The target is an addiction module antidote protein of the HigA family, from Microbacteriaceae. Proteins of this family are the antitoxins of bacterial toxin-antitoxin pairs.

Target sequence: MTSGASASSGQKQEPRMSNSSTITSRGNRRKKAMDTAHVPIHPGEILAEEFLGPLGITKYRLAKTIDVPATRIGEIIRGTRNVSPDTALRLSKALGTSERFWMNLQSHYDLEVQRELLQAELERIKPLVAKIDGRLSE

The site combines helical surface, both hydrophobic and acidic, with neighboring loops. Facing it is a minibinder of 74 residues.

Starting binder sequence: MSRREQARLFARIAKRMGERLEEEGYEDLGELIEEHPAAEEAMRAIAEEIDSGLASPERVDELVEEFFEFVASQ

Computed backbone of the complex, before any changes:
């Protein structure tokens, strides 16, 4: 729970070393606790819940303000479209965030999703510098 | 500070900023910047504090107050 590996506060966590083999205990459904604490937050969720809702800005007004199709904003909010660099810059200007804010959210989301999907493949990759000390990273 | 925590700090700042802008009689941040160009640099300073991990949730109200105090001092 310490390393904050993208867990949202709406999720739990605890992916210790435990039983990698027991993760399939979710045979019923895929909403077991191990995953909810590690479900990454799509930037669209932050956009909708932390900016548009509280500020009273509709997705249509936002789309018009930043000159993008309203369907793009809707897809981002639903989590079915990534924030592109173009859209990220437009959002940062309109909402007063740093220019890197939305891209940082998007890249973090992308990495967490891919890490889950590629777990077995990543485990098979041997570090080319393993003889140095075998540590992965901080 | 994690990127998610940084995201939430930006969002909280934006919310408090919007509330404060309305209280001060501005329609949006753009109107404030037109009257007080230094406000744009003050926003950058807030962003830098968040990006560097120096800001905390408890500091949100202070950052907004400092922003308006700085703008008024220009």
């Amino acid at each position: 729970m310490t390393s904050g590996a993208s867990a949202s506060s709406g999720q739990k966590q605890e992916p210790r070393m435990s039983n990698s083999s027991t993760i399939t205990s979710r045979g019923n459904r895929r909403k077991k606790a191990m995953d909810t604490a590690h479900v990454p937050i799509h930037p669209g969720e932050i956009l909708a819940e932390e900016f548009l809702g509280p500020l009273g800005i509709t997705k249509y007004r936002l789309a018009k303000t930043i000159d993008v199709p309203a369907t793009r904003i809707g897809e981002i909010i639903r989590g079915t479209r990534n924030v592109s660099p173009d859209t990220a810059l437009r959002l940062s200007k309109a909402l007063g965030t740093s220019e890197r804010f939305w891209m940082n959210l998007q890249s973090h989301y992308d990495l967490e999703v891919q890490r889950e999907l590629l777990q077995a493949e990543l485990e098979r990759i041997k570090p080319l510098v393993a003889k140095i000390d075998g540590r992965l990273s901080e | 500070m994690s990127r998610r925590e940084q995201a939430r700090l930006f969002a909280r700042i934006a919310k408090r900023m919007g509330e404060r802008l309305e209280e001060e009689g501005y329609e949006d941040l753009g109107e404030l910047i037109e009257e007080h160009p230094a406000a744009e640099e003050a926003m950058r300073a807030i962003a830098e504090e968040i990006d560097s991990g120096l800001a905390s949730p408890e500091r949100v109200d202070e950052l907004v107050e400092e922003f308006f105090e700085f703008v008024a001092s220009q």

None of these binders was made or tested; all structures and binding effects are predictions.

At the start, binder helix 1 lays R3 against target N104 and H108, R4 against I41, A7 against F101, F10 against T97, S98 and F101, A11 against E50 and F51, and A14 against F51. From binder helix 3, E40 forms a salt bridge with target K93, M43 meets G96, and A47 meets S98. Each variant is built on, and compared with, the best design so far, called the incumbent.

We begin in helix 1 with R to N at position 3 and R to Q at position 4. The first arginine touches target N104 and H108, the second I41. With both replacements in place, the binder is predicted to roughly match the incumbent, which stays. In a shifted pose, N3 meets target L105 and H108 while Q4 keeps I41, suggesting that neither positive charge is essential in this arrangement.

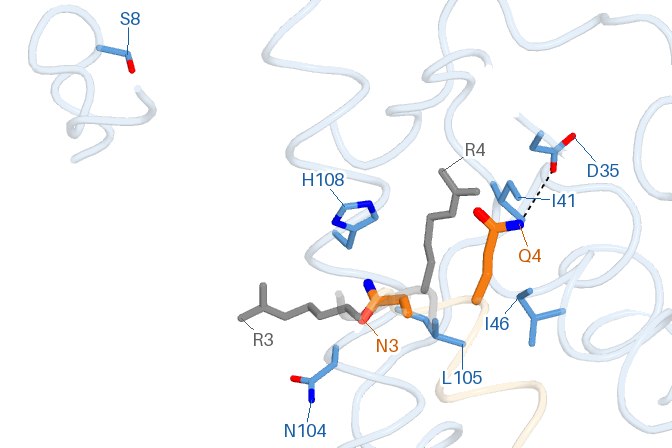
R to N at position 3 and R to Q at position 4, with old side chains gray, new ones orange, and target residues including I41, N104, L105 and H108 blue. Each close-up shows one of several predicted models, with close polar atoms joined by dashes; the text follows the consensus of the predictions, so the two can differ.

Next comes A to F at position 11, where the alanine rests on target E50 and F51. With phenylalanine in place, the target is predicted to be engaged worse than by the incumbent. No reliable pose emerges, so crowding by the large ring is only a plausible explanation.

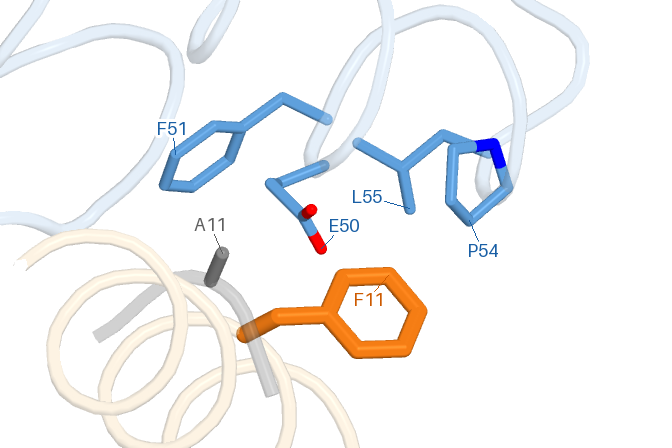
A to F at position 11, with target E50, F51, P54 and L55.

Consider Q to I at position 6, where the helix 1 glutamine only grazes target F101. The computed verdict is strongly stabilizing for binding, and this variant becomes the incumbent. I6 settles against F101, and a hydrophobic side chain probably covers that ring better than a polar amide does. The binder also moves: its R3 gains target L105, its R4 trades I41 for I46 and a salt bridge with E49, and its A11 leaves E50 and F51.

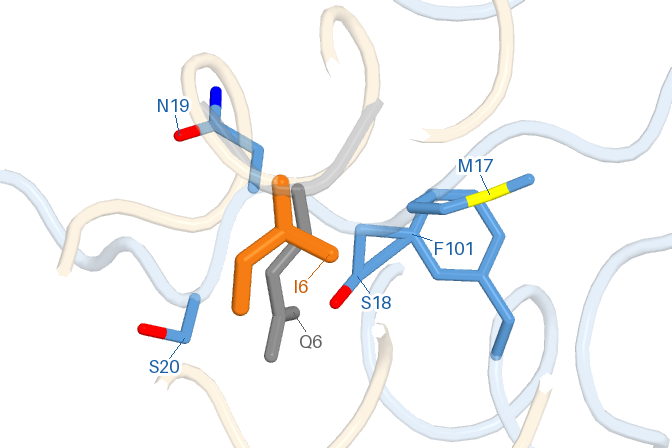
Q to I at position 6, with the old binder laid onto the new pose, near target F101 and M17 through S20.

Now take F to Y at position 10, whose ring currently lies against target F51, G96, T97 and F101. For this variant, the modelled interface binds better, making it the new incumbent. Y10 keeps those neighbors and adds a hydrogen bond to the target's S98 backbone. The hydroxyl likely supplies a polar anchor without sacrificing aromatic packing, although binder D51 loses touch with S98 as the pose adjusts.

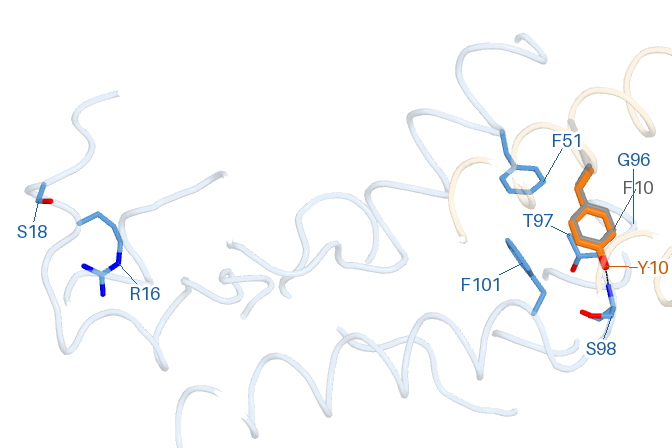
F to Y at position 10, with target F51, G96, T97, S98 and F101.

In helix 3, E to D at position 48 shortens an acid that brushes target R100. With aspartate in place, the binder is expected to do about as well as the incumbent, so E48 stays. The pose shifts and D48 finds no lasting partner. A contact this marginal presumably contributes little.

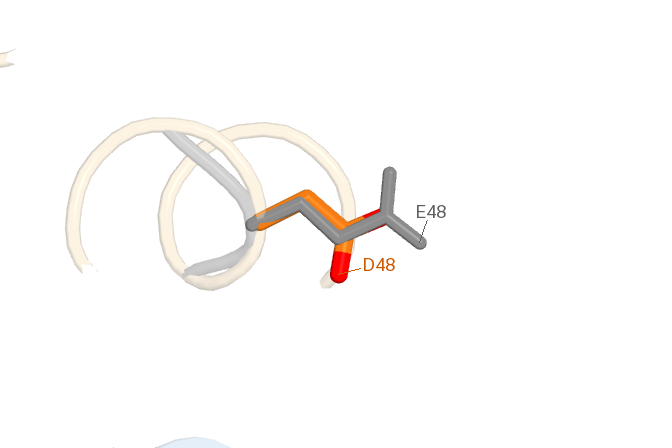
E to D at position 48, with the old binder laid onto the new pose and no target residue near enough to draw.

The replacement R to V at position 4 concerns an arginine that now forms salt bridges with target E45, E49 and E50 and lies along I46 and E50. With valine in place, predicted engagement of the target is worse. V4 merely skims target I41, I46 and E50, apparently lacking the reach and charge this acidic patch favors. Glutamine was tolerated here earlier, but before those salt bridges had formed.

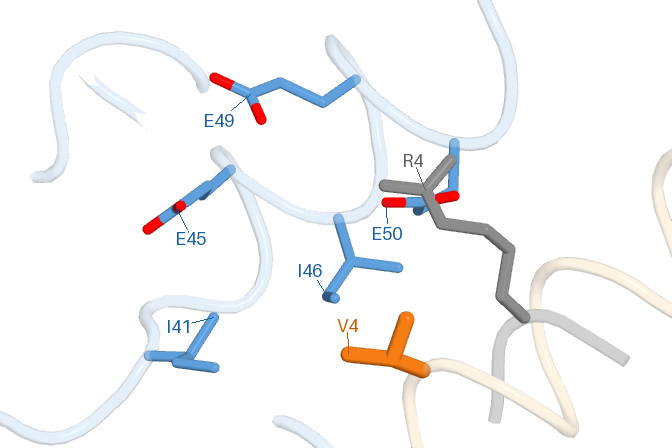
R to V at position 4, with target I41, E45, I46, E49 and E50.

With Y to S at position 10, we exchange the tyrosine that contacts target F51, G96, T97 and F101 and bonds to the S98 backbone. The predicted verdict is destabilizing for binding. S10 retains only F51, though a shift brings binder A47 onto target T97 and binder D51 onto S98. The hydroxyl seems to need the ring, which both positions it and fills the space.

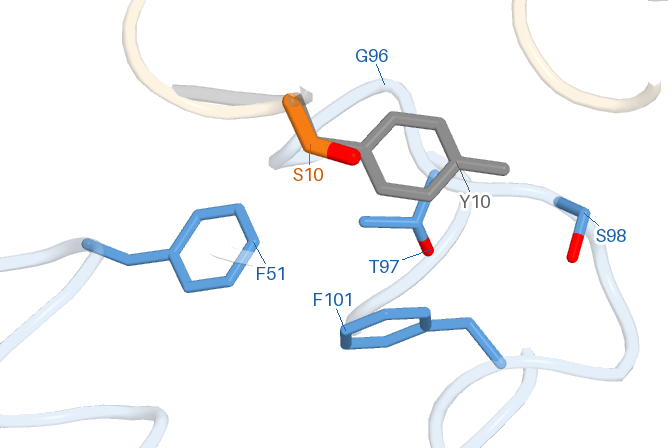
Y to S at position 10, with target F51, G96, T97, S98 and F101.

Back in helix 3, A to Q at position 47 lengthens a residue that sits against target S98. For this variant, the interface is predicted to bind better, and it takes over as incumbent. In an adjusted pose, Q47 hydrogen bonds to the backbone of target G96 and T97 and rests on T97 and S98. Loops often leave backbone groups free to pair, which probably explains why an amide suits this spot.

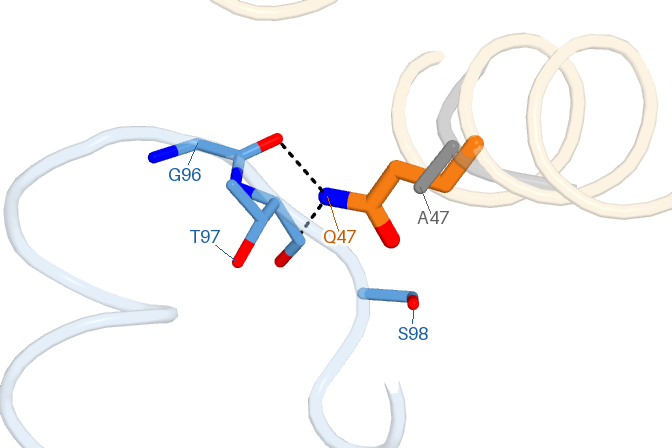
A to Q at position 47, with target G96, T97 and S98.

One helical turn away is M to Y at position 43, where methionine has only a glancing contact with target G96. With tyrosine in place, the modelled binder appears to match the incumbent, and M43 is retained. Y43 does hydrogen bond to the G96 backbone, so the contacts alone do not explain the unchanged result.

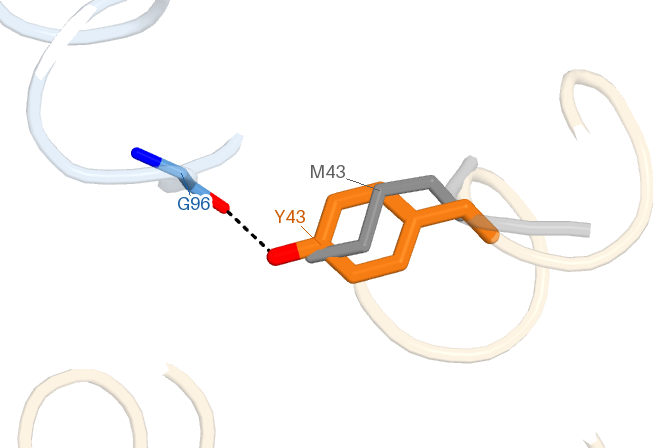
M to Y at position 43, with target G96.

The replacement Q to N at position 47 trims a methylene from the amide side chain that bonds to the target's G96 and T97 backbone and touches T97 and S98. With asparagine in place, the target is predicted to be engaged far worse. The pose shifts, and N47 keeps the packing and the G96 bond but loses the bond to T97. Reach, it seems, matters even when the functional group is the same.

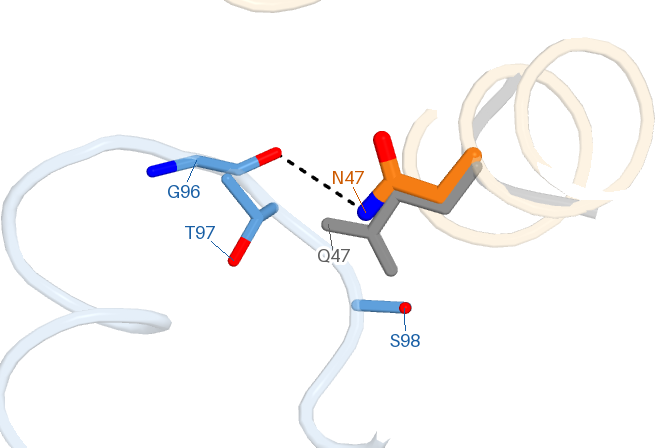
Q to N at position 47, with target G96, T97 and S98.

Now combine I to L at position 6 with Q to Y at position 47. The isoleucine covers target F101, and the glutamine holds the loop from G96 to S98. The computed verdict is strongly destabilizing for binding. The binder adopts a different pose, with L6 at target I41 and Y47 at target H108. Leaving both original footholds probably accounts for the loss, but neither replacement can be blamed separately.

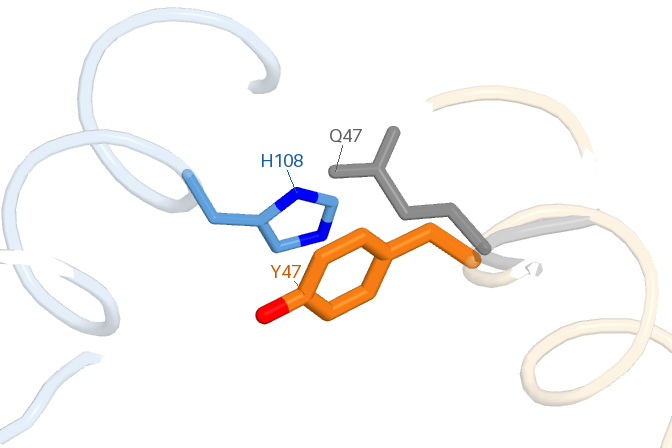
Q to Y at position 47, with the old binder laid onto the new pose, near target H108.

Next is Y to D at position 10, where the tyrosine lies among target F51, G96, T97 and F101 and bonds to the S98 backbone. For this variant, the interface is expected to bind far worse. Its pose cannot be assigned with confidence. Aspartate lacks the ring, as serine does, and likely pays a further price for bringing charge into hydrophobic surroundings.

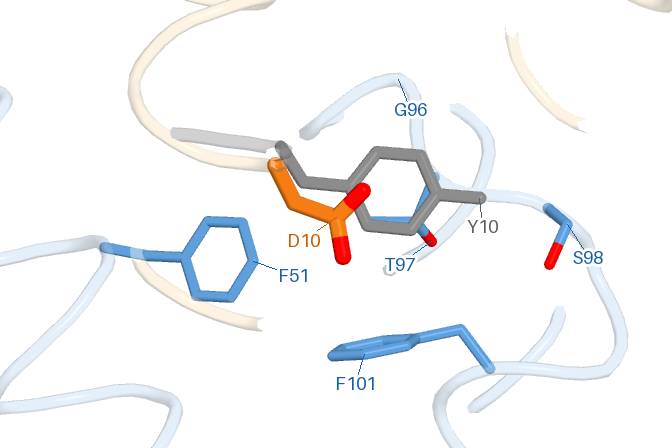
Y to D at position 10, laid onto the earlier pose, with target F51, G96, T97, S98 and F101.

In helix 1, A to L at position 7 enlarges a residue now facing target E50 and F51. With leucine in place, the binder is predicted to fall far short of the incumbent. There is no dependable pose to inspect, but the helix may approach the target too closely here to fit much beyond a methyl group.

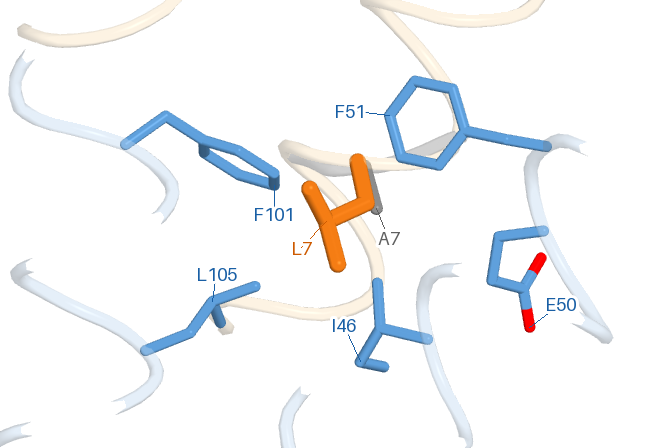
A to L at position 7, laid onto the earlier pose, with target I46, E50, F51, F101 and L105.

The replacement A to M at position 11 puts a flexible chain where the incumbent's alanine touches target F51. With methionine in place, modelled engagement of the target is worse. M11 reaches target F51, P54 and L55, but the pose shifts and binder A14 loses L55. Together with the phenylalanine result, this suggests that bulk here disturbs the seating of the helix.

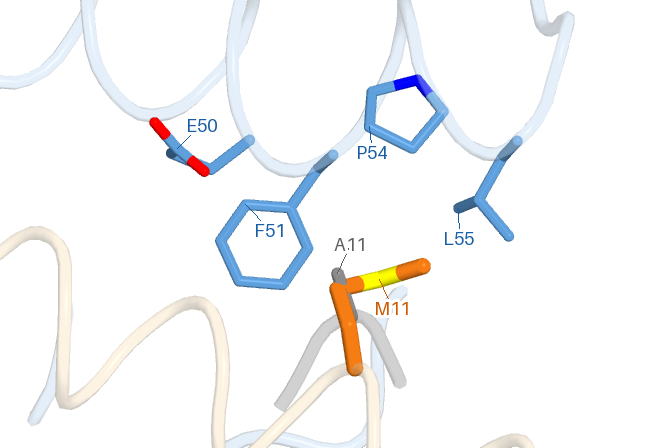
A to M at position 11, with target E50, F51, P54 and L55.

Another variant pairs R to L at position 3 with M to Y at position 43. The arginine lies against target L105 and H108, hydrogen bonding to the latter, while the methionine grazes G96. The predicted verdict is stabilizing for binding, and both replacements enter the incumbent. L3 keeps the packing without the hydrogen bond, and Y43 both rests on target G96 and bonds to its backbone. Since Y43 alone made little difference, the gain probably comes from leucine's hydrophobic fit beside L105, or from the pair acting together.

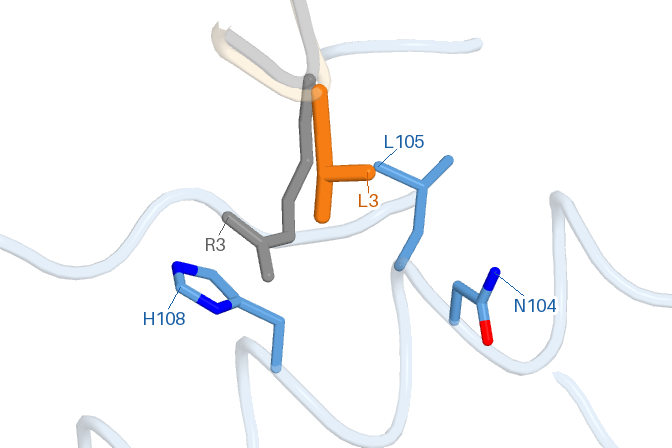
R to L at position 3, with target N104, L105 and H108.

Farther along helix 1 comes A to I at position 14, where alanine now meets target L55. For this variant, the computed interface binds worse. I14 touches target F51, L55 and L95 in a shifted pose. These wider contacts do not explain the loss, though the branched side chain may nudge the helix out of its preferred position.

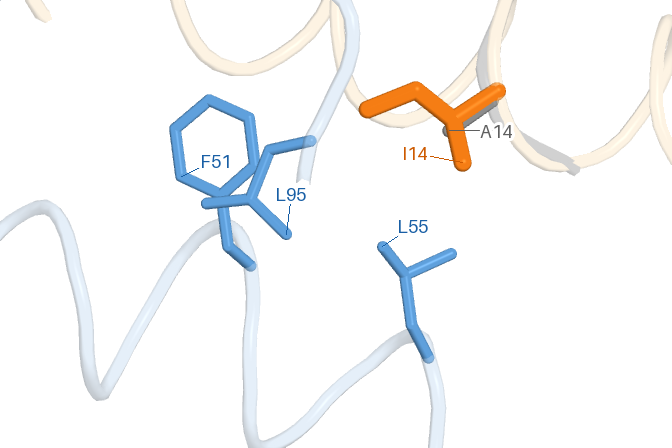
A to I at position 14, with target F51, L55 and L95.

Take L to I at position 3 together with D to H at position 51 in helix 3. The leucine contacts target L105 and H108, and the aspartate now hydrogen bonds to S98. With both in place, the binder is predicted to underperform the incumbent by a wide margin. I3 keeps its neighbors and adds target I46, H51 still bonds to S98, and binder A7 loses target F101. Such modest differences hardly explain so large a drop, and the two replacements cannot be disentangled.

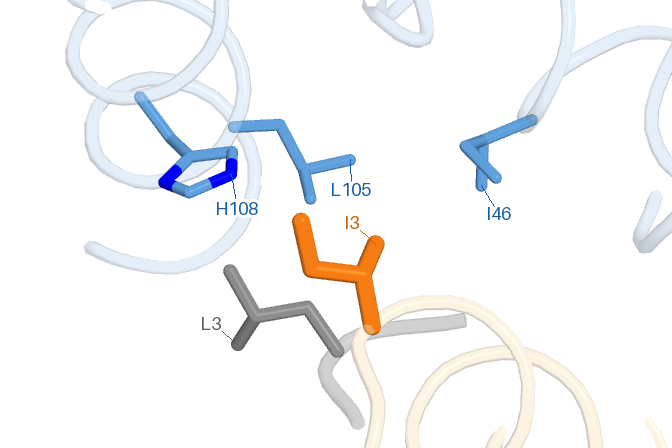
L to I at position 3, with the old binder laid onto the new pose, near target I46, L105 and H108.

Consider A to W at position 7, where alanine nestles among target E50, F51 and F101. With tryptophan in place, the target is expected to be engaged far worse than by the incumbent. No trustworthy pose results. As with leucine, lack of room is the likely cause.

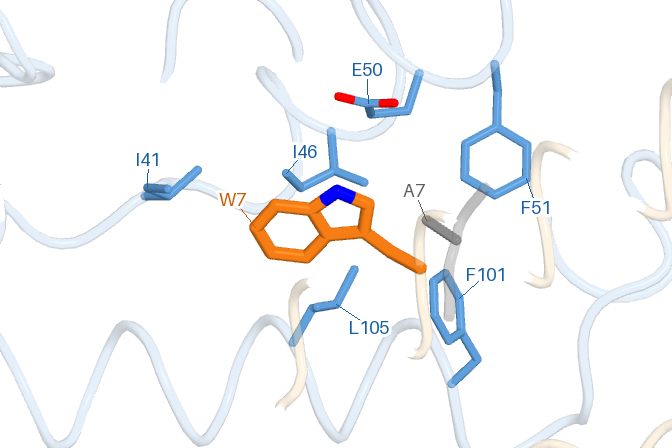
A to W at position 7, with target I41, I46, E50, F51, F101 and L105.

The best design overall is the standing incumbent, which carries L3, I6, Y10, Y43 and Q47 and is predicted to bind far better than the starting binder.

Final binder sequence: MSLREIARLYARIAKRMGERLEEEGYEDLGELIEEHPAAEEAYRAIQEEIDSGLASPERVDELVEEFFEFVASQ

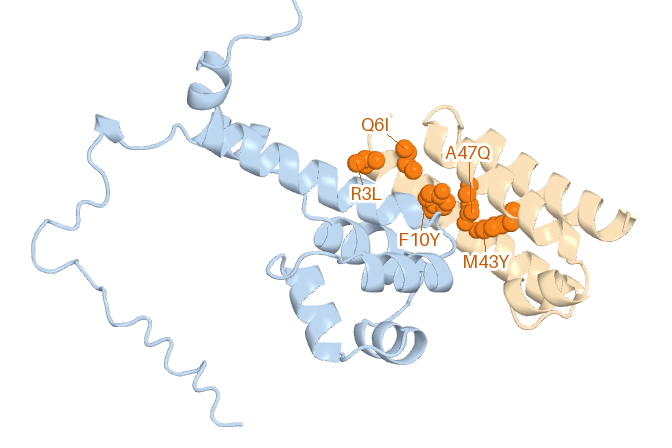
The whole final complex, with the target pale blue, the binder pale orange, and side chains that differ from the start as orange spheres.

Against this target, the predictions favor a helix 1 that combines hydrophobic cover with a close approach. Binder position 6 suits isoleucine against target F101. Position 10 suits tyrosine, whose ring meets target F51, T97 and F101 while its hydroxyl reaches the S98 backbone. The acidic patch favors long, positive side chains: binder R4 pairs with target E45, E49 and E50, and binder R8, though never varied, also pairs with E50.

From helix 3, the predictions favor hydrogen bonds to the target loop from G96 to S98, most clearly through glutamine at binder position 47, with binder D51 also bonding to S98. Binder Y43 against target G96 is favored in company with binder L3 against target L105 and H108.

The predictions argue against enlarging the binder's alanines at positions 11, 14 and especially 7, putting a small polar or acidic residue at 10, shortening the amide at 47, or using a short hydrophobic residue at 4. They also disfavor the pairs L6 with Y47 and I3 with H51. Throughout, a side chain of suitable size and reach tends to fare better than one that simply touches more of the target.